# Minibinder variants against single-stranded DNA-binding protein

The target is single-stranded DNA-binding protein.

Target sequence: MMADLNRVTLLGRLGADPEIRSTQGGEKVATFRIATSEQWKDRDSGEKKERTEWHTVVAWGNLALIAEKWLAKGRRVYVEGPQRTRKWQDQAGHDRYSTEVVLSGFGSRLDVIDWPEGQGGGASRGQDEAYGGGNIPPGPSGGNFDDEIPF

Starting binder sequence: GDEEYFGISREEAMRQIEEYLGLVKDKAAENPEKLKFQIYTFMGQNAELAAENGKSLEELADAAVELFAEFYGLPEEKLRKIAEESAKELQ

In silico complex, binder last:
Amino acid sequence: MMADLNRVTLLGRLGADPEIRSTQGGEKVATFRIATSEQWKDRDSGEKKERTEWHTVVAWGNLALIAEKWLAKGRRVYVEGPQRTRKWQDQAGHDRYSTEVVLSGFGSRLDVIDWPEGQGGGASRGQDEAYGGGNIPPGPSGGNFDDEIPF
Amino acid sequence: GDEEYFGISREEAMRQIEEYLGLVKDKAAENPEKLKFQIYTFMGQNAELAAENGKSLEELADAAVELFAEFYGLPEEKLRKIAEESAKELQ
């Protein structure tokens, strides 16, 4: 019989820049969240509906360095790795559970999908330009990005 | 031959590249940042294996140049600077 399989695949966009930390052993860890959205038309009302799910991804070691270098808010990414649920206690002492997709090396995948031509990836320059927050890393901010993927 | 690149055969290394990158092969030759990301990621994911087999990051970079040049049909010289910079950044 085949062994059990635990693999989650996600294609979506980061909601914020990754949070980077180091363990006591000096290994880098990156944490980020990916939004995946589903759209449909409501049969009763005819309204367009949307549901967004948020997924926590934790990357270790060199994958954490890759996330730090290449991932940023709004970036469209593909990830693949096992799902794990971690138990922790909040400040009130209540048990809490966090479900995470873990990227830890061989067999894990992390790929950046939105590579507009002629545009550098998000990390190559500082992002403290005058136009402030809400910066979308577009091959122009002028809107061609939302239809770039359908082929 | 029967020598290993950095702990795996050339054929196996090429299979890893095709499996990992096959879904996103388009336009990488026209986007230097995408090429850098892909080479950096390949090298980062294989750095520990290379070290276990006595290979430096520079030797892994040499392998990456050969493999990616074959994968994309590009001259090795076009990839050399990218791979060397990646090796420095991964240290």

Every structure and every effect on binding described here is a computational judgment from a structure prediction model, not a measurement.

## K34D and E89R

In the starting binder, the first working design, K34 rests against target W115 and E89 forms a salt bridge with target K69. Incorporating K34D and E89R is predicted to reduce affinity, so neither is kept. The model cannot place this variant reliably. Arginine may repel target K69, but its effect cannot be separated from that of K34D.

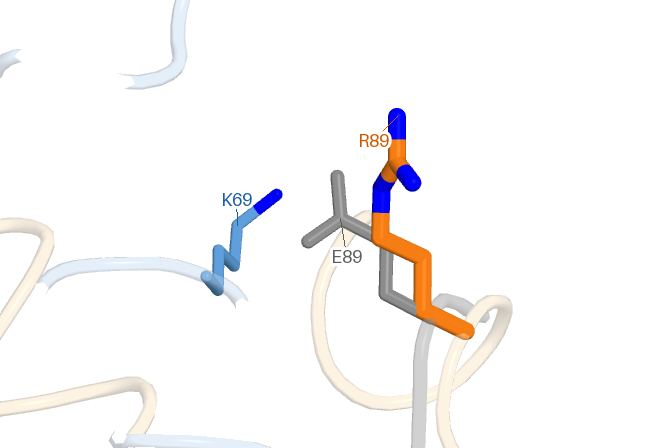
E89R beside target K69, overlaid on the earlier pose, with the old side chain gray, the new one orange and target residues blue. Each close-up shows one of several predicted models, with close polar atoms joined by dashes; the description keeps to bonds found in a majority of the models.

## K27A, N31D and S86E

Binder K27 grazes target E117, N31 hydrogen-bonds to the backbone of target P116, and S86 has no consistent partner. Predicted affinity after these replacements stands below that of the working design. No dependable binding geometry emerges. One possible cost is that aspartate cannot donate a hydrogen bond as asparagine can.

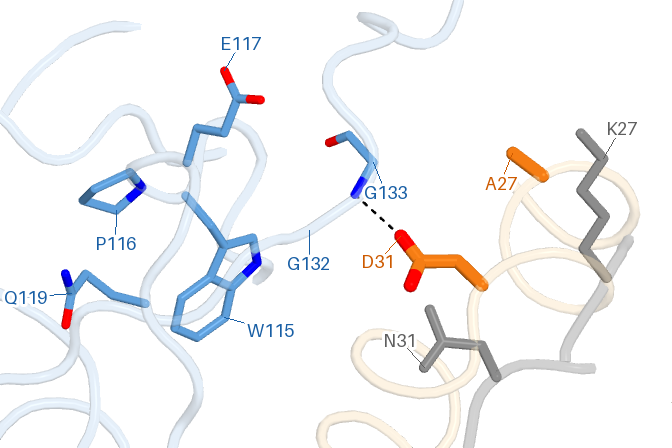
N31D and K27A with target W115, P116 and E117.

## E33Y and F37S

On binder helix 2, E33 lies against target W70 and W115, while F37 sits among target I66, W70, D111, V112 and W115. Compared with the working design, the E33Y and F37S variant is predicted to bind worse. Its placement is uncertain, but small, polar serine probably fills this largely hydrophobic site poorly.

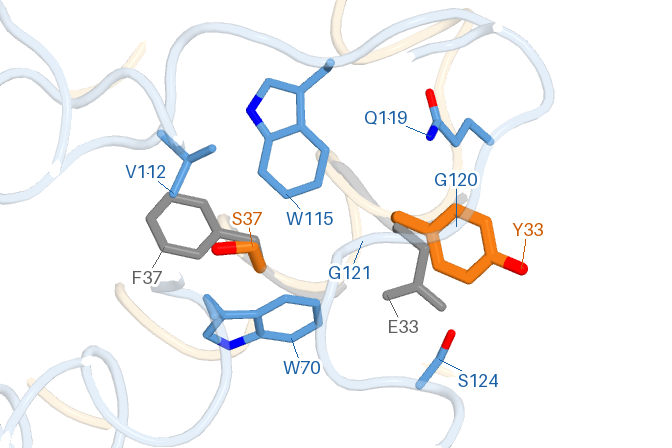
E33Y and F37S overlaid on the earlier pose, with target W70, V112 and W115.

## F37A and Q45P

Binder F37 occupies that same site, and Q45 touches target L63 and hydrogen-bonds to the backbone of target S108. There is reason to expect that F37A with Q45P makes binding weaker. The model settles on no clear arrangement. Either replacement could hurt, since alanine removes the ring and proline tends to disrupt helices.

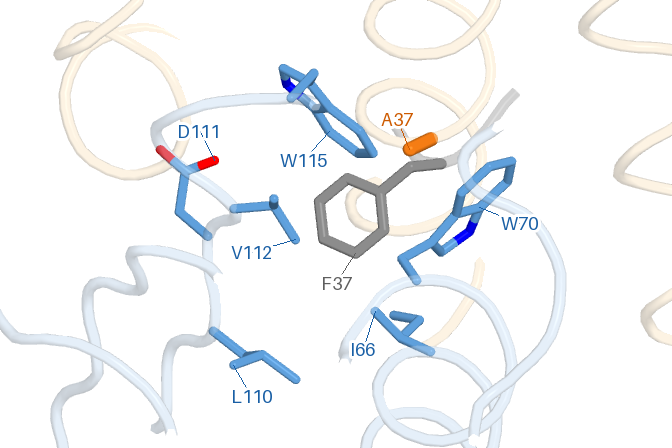
F37A among target I66, W70, D111, V112 and W115.

## E19W, E33Y and F37E

E19, on binder helix 1, only brushes target R109, while binder E33 and F37 both meet target W70 and W115. The predicted binding outcome for these replacements, relative to the working design, is a loss. The new contacts are unresolved, though glutamate at 37 would plausibly be unwelcome among hydrophobic residues and near target D111.

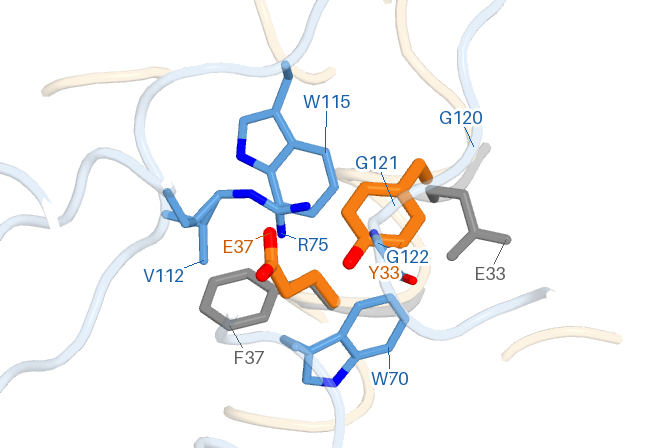
F37E and E33Y overlaid on the earlier pose, with target W70, V112 and W115.

## F37I and Y40E

Binder F37 and Y40, a helical turn apart, both contact target I66. For F37I with Y40E, the model expects binding to roughly hold, and the working design stays unchanged. Isoleucine may preserve hydrophobic contact that serine, alanine and glutamate cannot, but without a reliable placement this is weak evidence of tolerance.

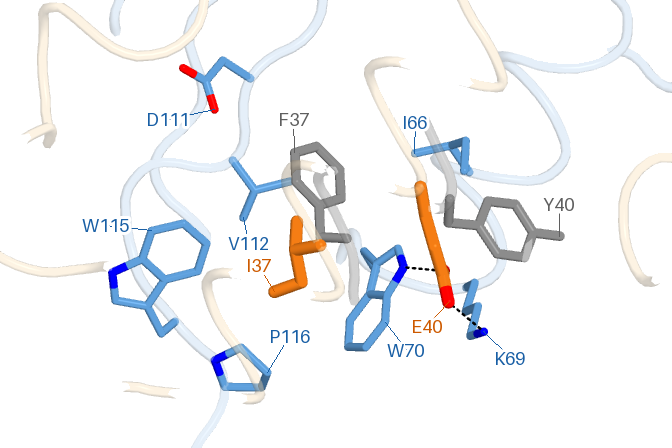
F37I and Y40E with target I66, K69, W70 and W115.

## Y40R and Q45F

Binder Y40 leans on target I66, and Q45 engages target L63 and the S108 backbone. Incorporating Y40R and Q45F is expected to reduce affinity. The modelled complex is too uncertain to show why. Arginine might clash in charge with target K69, and the phenylalanine side chain cannot replace glutamine's hydrogen bond.

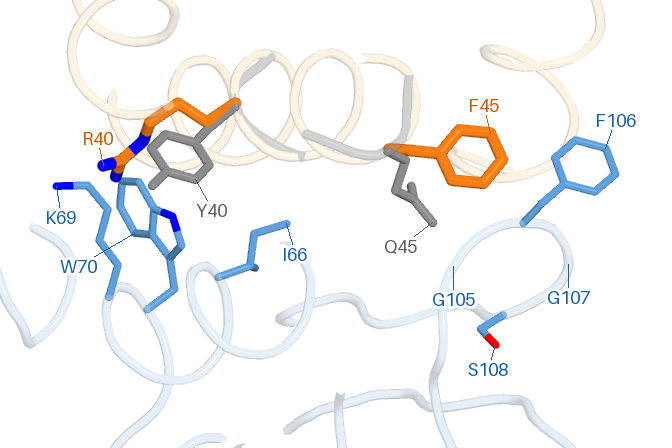
Y40R and Q45F overlaid on the earlier pose, with target I66, K69, F106 and S108.

## Q16I, E19W and N31R

Binder Q16 and E19 skim target F106 and R109 respectively, and binder N31 bonds to the target P116 backbone. Computed affinity after these replacements stands below that of the working design. No trustworthy geometry explains the result. Both variants that replace N31 fare worse, which suggests that its bond matters, although neither isolates it.

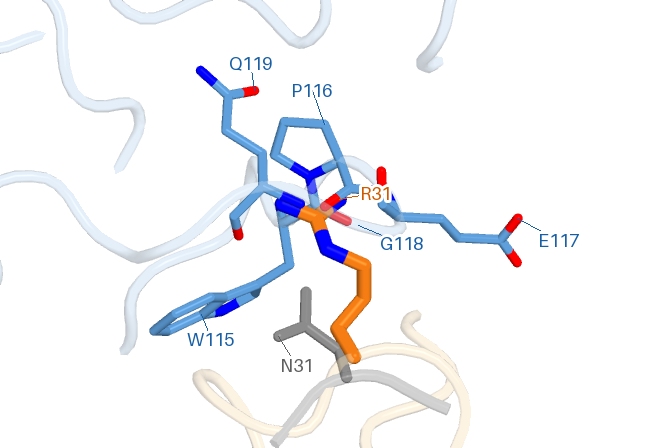
N31R overlaid on the earlier pose, with target W115, P116 and E117.

## V24Y and Y40Q

V24, in a binder loop, just reaches target I113, and Y40 rests on target I66. Set against the working design, the V24Y and Y40Q variant is predicted to bind far better, and it becomes the working design.

Y24 now sits against target I113. Q40 keeps the contact with target I66 and adds a hydrogen bond to target W70, while the backbones of binder Q45 and target F106 also form a hydrogen bond. Greater reach at 24 and a more flexible side chain at 40 may both contribute.

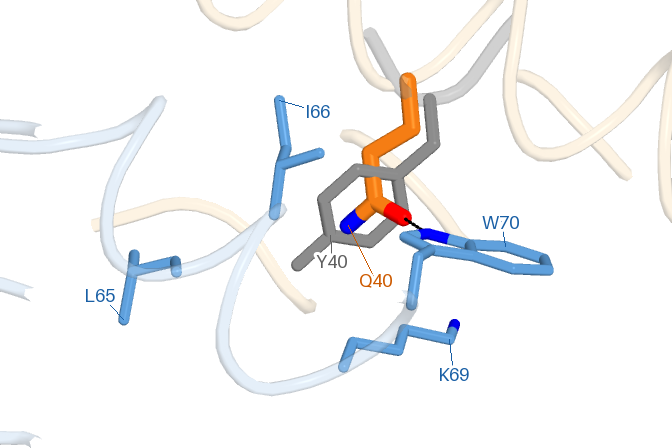
Y40Q with target L65, I66, K69 and W70.

## Y24F, Q40M and T41L

Binder Y24 contacts target I113, Q40 and T41 both touch target I66, and Q40 bonds to target W70. There is reason to expect that Y24F, Q40M and T41L together make binding stronger, and all are carried forward.

F24 stays on target I113 and L41 on target I66. M40 trades the hydrogen bond for contact across target I66, K69 and W70. Binder G44 regains a backbone bond to target N62 and binder E89 meets target K69, while the bond from Q45 to target F106 goes. A better nonpolar fit is a likely reason, with no single replacement isolated.

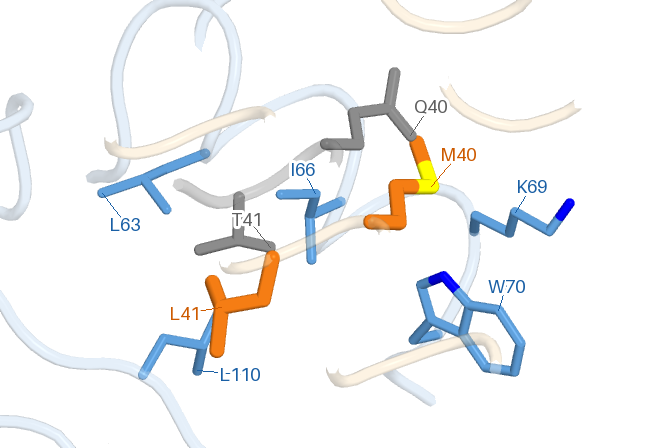
Q40M and T41L with target L63, I66, K69 and W70.

## G22Q and L41F

G22, in the binder loop, lies at the fringe of target R109, and L41 touches target I66. Against the working design, the computed binding outcome for G22Q with L41F is a loss.

Q22 finds no steady partner, F41 contacts target L63, I66, R109 and L110, and the binder shifts. Binder E19 gains a salt bridge to target R109, but G44 loses its bond to target N62 and Q45 leaves target L63. The ring may be too bulky for the binder's former seating.

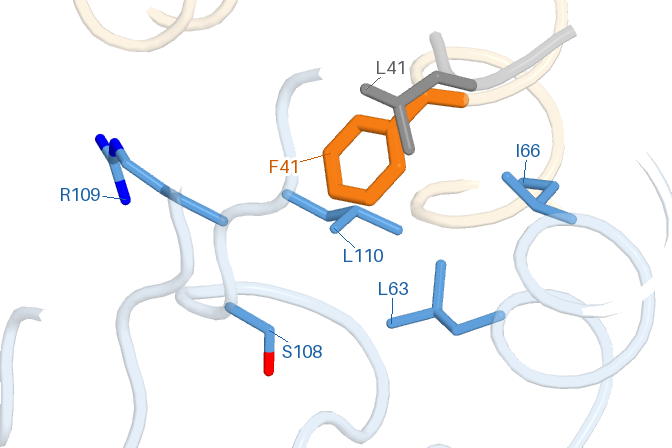
L41F with target L63, I66, R109 and L110.

## F24Y, L41T and Q45G

Binder F24 meets target I113, L41 meets target I66, and Q45 engages target L63 and the S108 backbone. For these replacements, the model expects binding to fall.

Y24 retains target I113, but T41 and G45 make only glancing contacts, and binder G44 loses its bond to target N62. Glycine at 45 removes a bonding side chain and may loosen the helix, though the other replacements could share the cost.

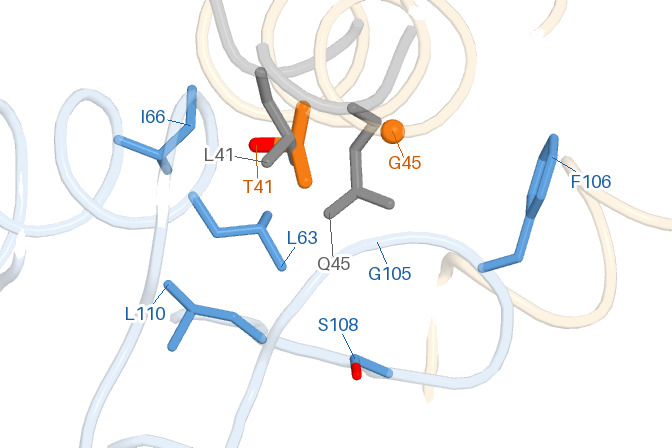
Q45G and L41T with target L63, I66, F106 and S108.

## Q16M, K27V and G44W

Binder Q16 now lies against target F106, K27 has no stable contact, and the G44 backbone bonds to target N62. Incorporating Q16M, K27V and G44W is predicted to reduce affinity sharply.

W44 keeps the bond and spreads over target N62, L65 and I66, and binder K34 gains a salt bridge to target D111. However, M16 leaves target F106, and binder E89 and L90 lose their packing with target K69 and N62. Tryptophan may crowd a place where the helices need to approach closely.

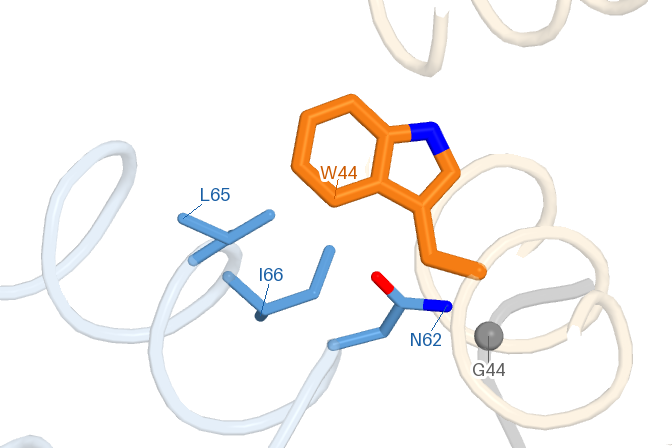
G44W with target N62, L65 and I66.

## E19D and Q45F

Binder E19 brushes target R109, and Q45 touches target L63 while bonding to the target S108 backbone. Modelled affinity after E19D and Q45F stands below that of the working design.

D19 remains marginal. F45 lies against target L63, G105 and F106 without the hydrogen bond, which suggests that the backbone of this target loop prefers a polar partner.

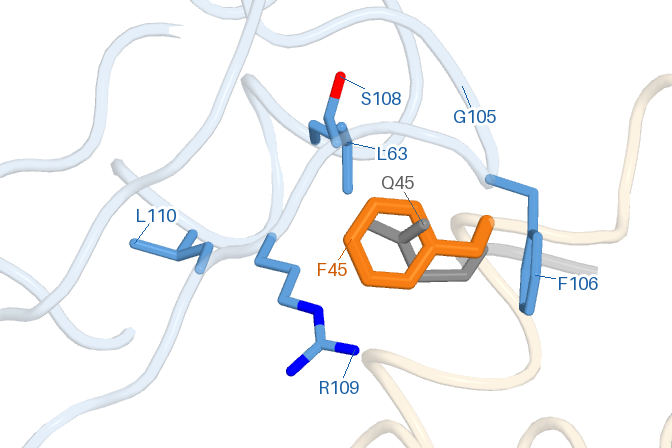
Q45F with target L63, G105, F106 and S108.

## L21F and L41T

L21, on binder helix 1, has no lasting target contact, and L41 touches target I66. Compared with the working design, the L21F and L41T variant is predicted to bind better, and both replacements are kept.

F21 reaches target D111, while T41 only skims target L63, I66 and L110. Binder A28 gains contact with target W115, although K27 approaches the like-charged target R76 and binder E89 and L90 lose packing. The new ring may help seat helix 1 and the following loop against the target's strands. Leucine at 41 appears dispensable here.

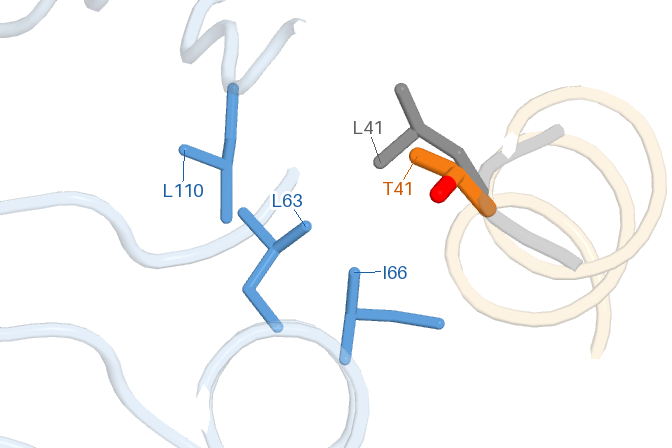
L41T with target L63, I66 and L110.

## F24Y and K34F

Binder F24 now nestles among target L11, Y78 and I113, and K34 lies along target W115. There is reason to expect that F24Y with K34F makes binding much weaker.

F34 still meets target W115, but Y24 keeps only target I113. Binder E19 and Y20 lose hydrogen bonds to target R109 and L110, and F21 leaves target D111. Tyrosine featured in a large predicted gain when it replaced valine, yet its hydroxyl may prevent the closer fit available to phenylalanine. K34F could also be responsible.

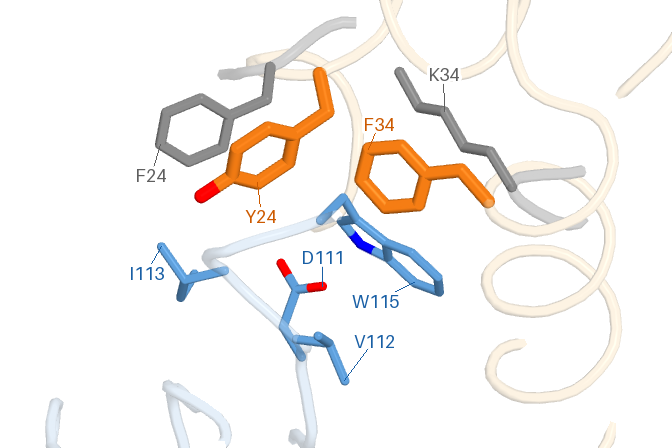
F24Y and K34F with target D111, V112, I113 and W115, the old binder overlaid on the new pose.

## Q38N and M40E

Binder Q38 grazes target D111, and M40 rests against target I66 and K69. The predicted binding outcome for Q38N with M40E, relative to the working design, is a large loss.

N38 stays peripheral. E40 gains a salt bridge to target K69 and a hydrogen bond to target W70 but leaves target I66. Binder Y20, F21 and L23 also lose interactions with target L110, D111 and Y78. The new polar bonds probably fail to repay these losses. An earlier variant carrying E40 was level with the start, so any penalty seems to depend on the residue replaced and its surroundings.

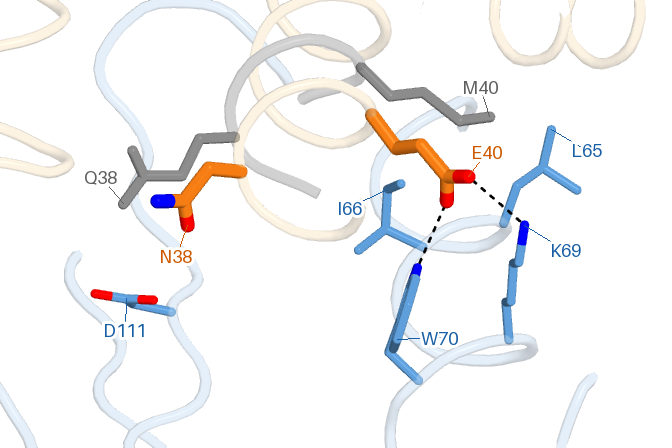
M40E and Q38N with target I66, K69, W70 and D111.

## The final design: L21F, V24F and Y40M

The best design overall is the L21F and L41T variant. With threonine restored at 41, it differs from the start by L21F, V24F and Y40M. It is predicted to bind far better than the start, and its interface is modelled with confidence.

Final binder sequence: GDEEYFGISREEAMRQIEEYFGLFKDKAAENPEKLKFQIMTFMGQNAELAAENGKSLEELADAAVELFAEFYGLPEEKLRKIAEESAKELQ

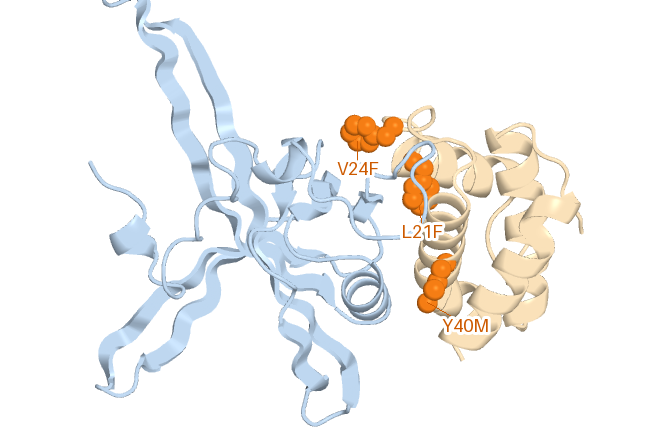
The whole final complex, with the target pale blue, the binder pale orange and side chains that differ from the start as orange spheres.

## What the predictions favor

The predictions favor nonpolar coverage of both the target's strands and its neighboring helix. On the strands, phenylalanine at binder 21 meets target D111, and phenylalanine at 24 fits among target L11, Y78 and I113. Along the helix, binder 37 suits a large hydrophobic residue spanning target I66, W70 and the loop residue W115, while binder 40 suits flexible, uncharged methionine.

Around this core, they favor keeping the hydrogen bonds from binder Y20, N31 and Q45 to the target backbone, at L110, P116 and G105 in the final model. They also favor glycine at binder 44, a modest side chain at 41, K34 beside target W115, and acidic E89 opposite target K69.

Choices to avoid on the binder include small or charged residues at 37, aromatic bulk at 41 or 44, loss of glutamine at 45 and, in the final setting, tyrosine at 24 or glutamate at 40. Every variant combines replacements, so these preferences remain inferences. Added local contacts repeatedly accompany weaker predicted binding when contacts elsewhere are lost, so the predictions favor side chains that leave the whole interface seated.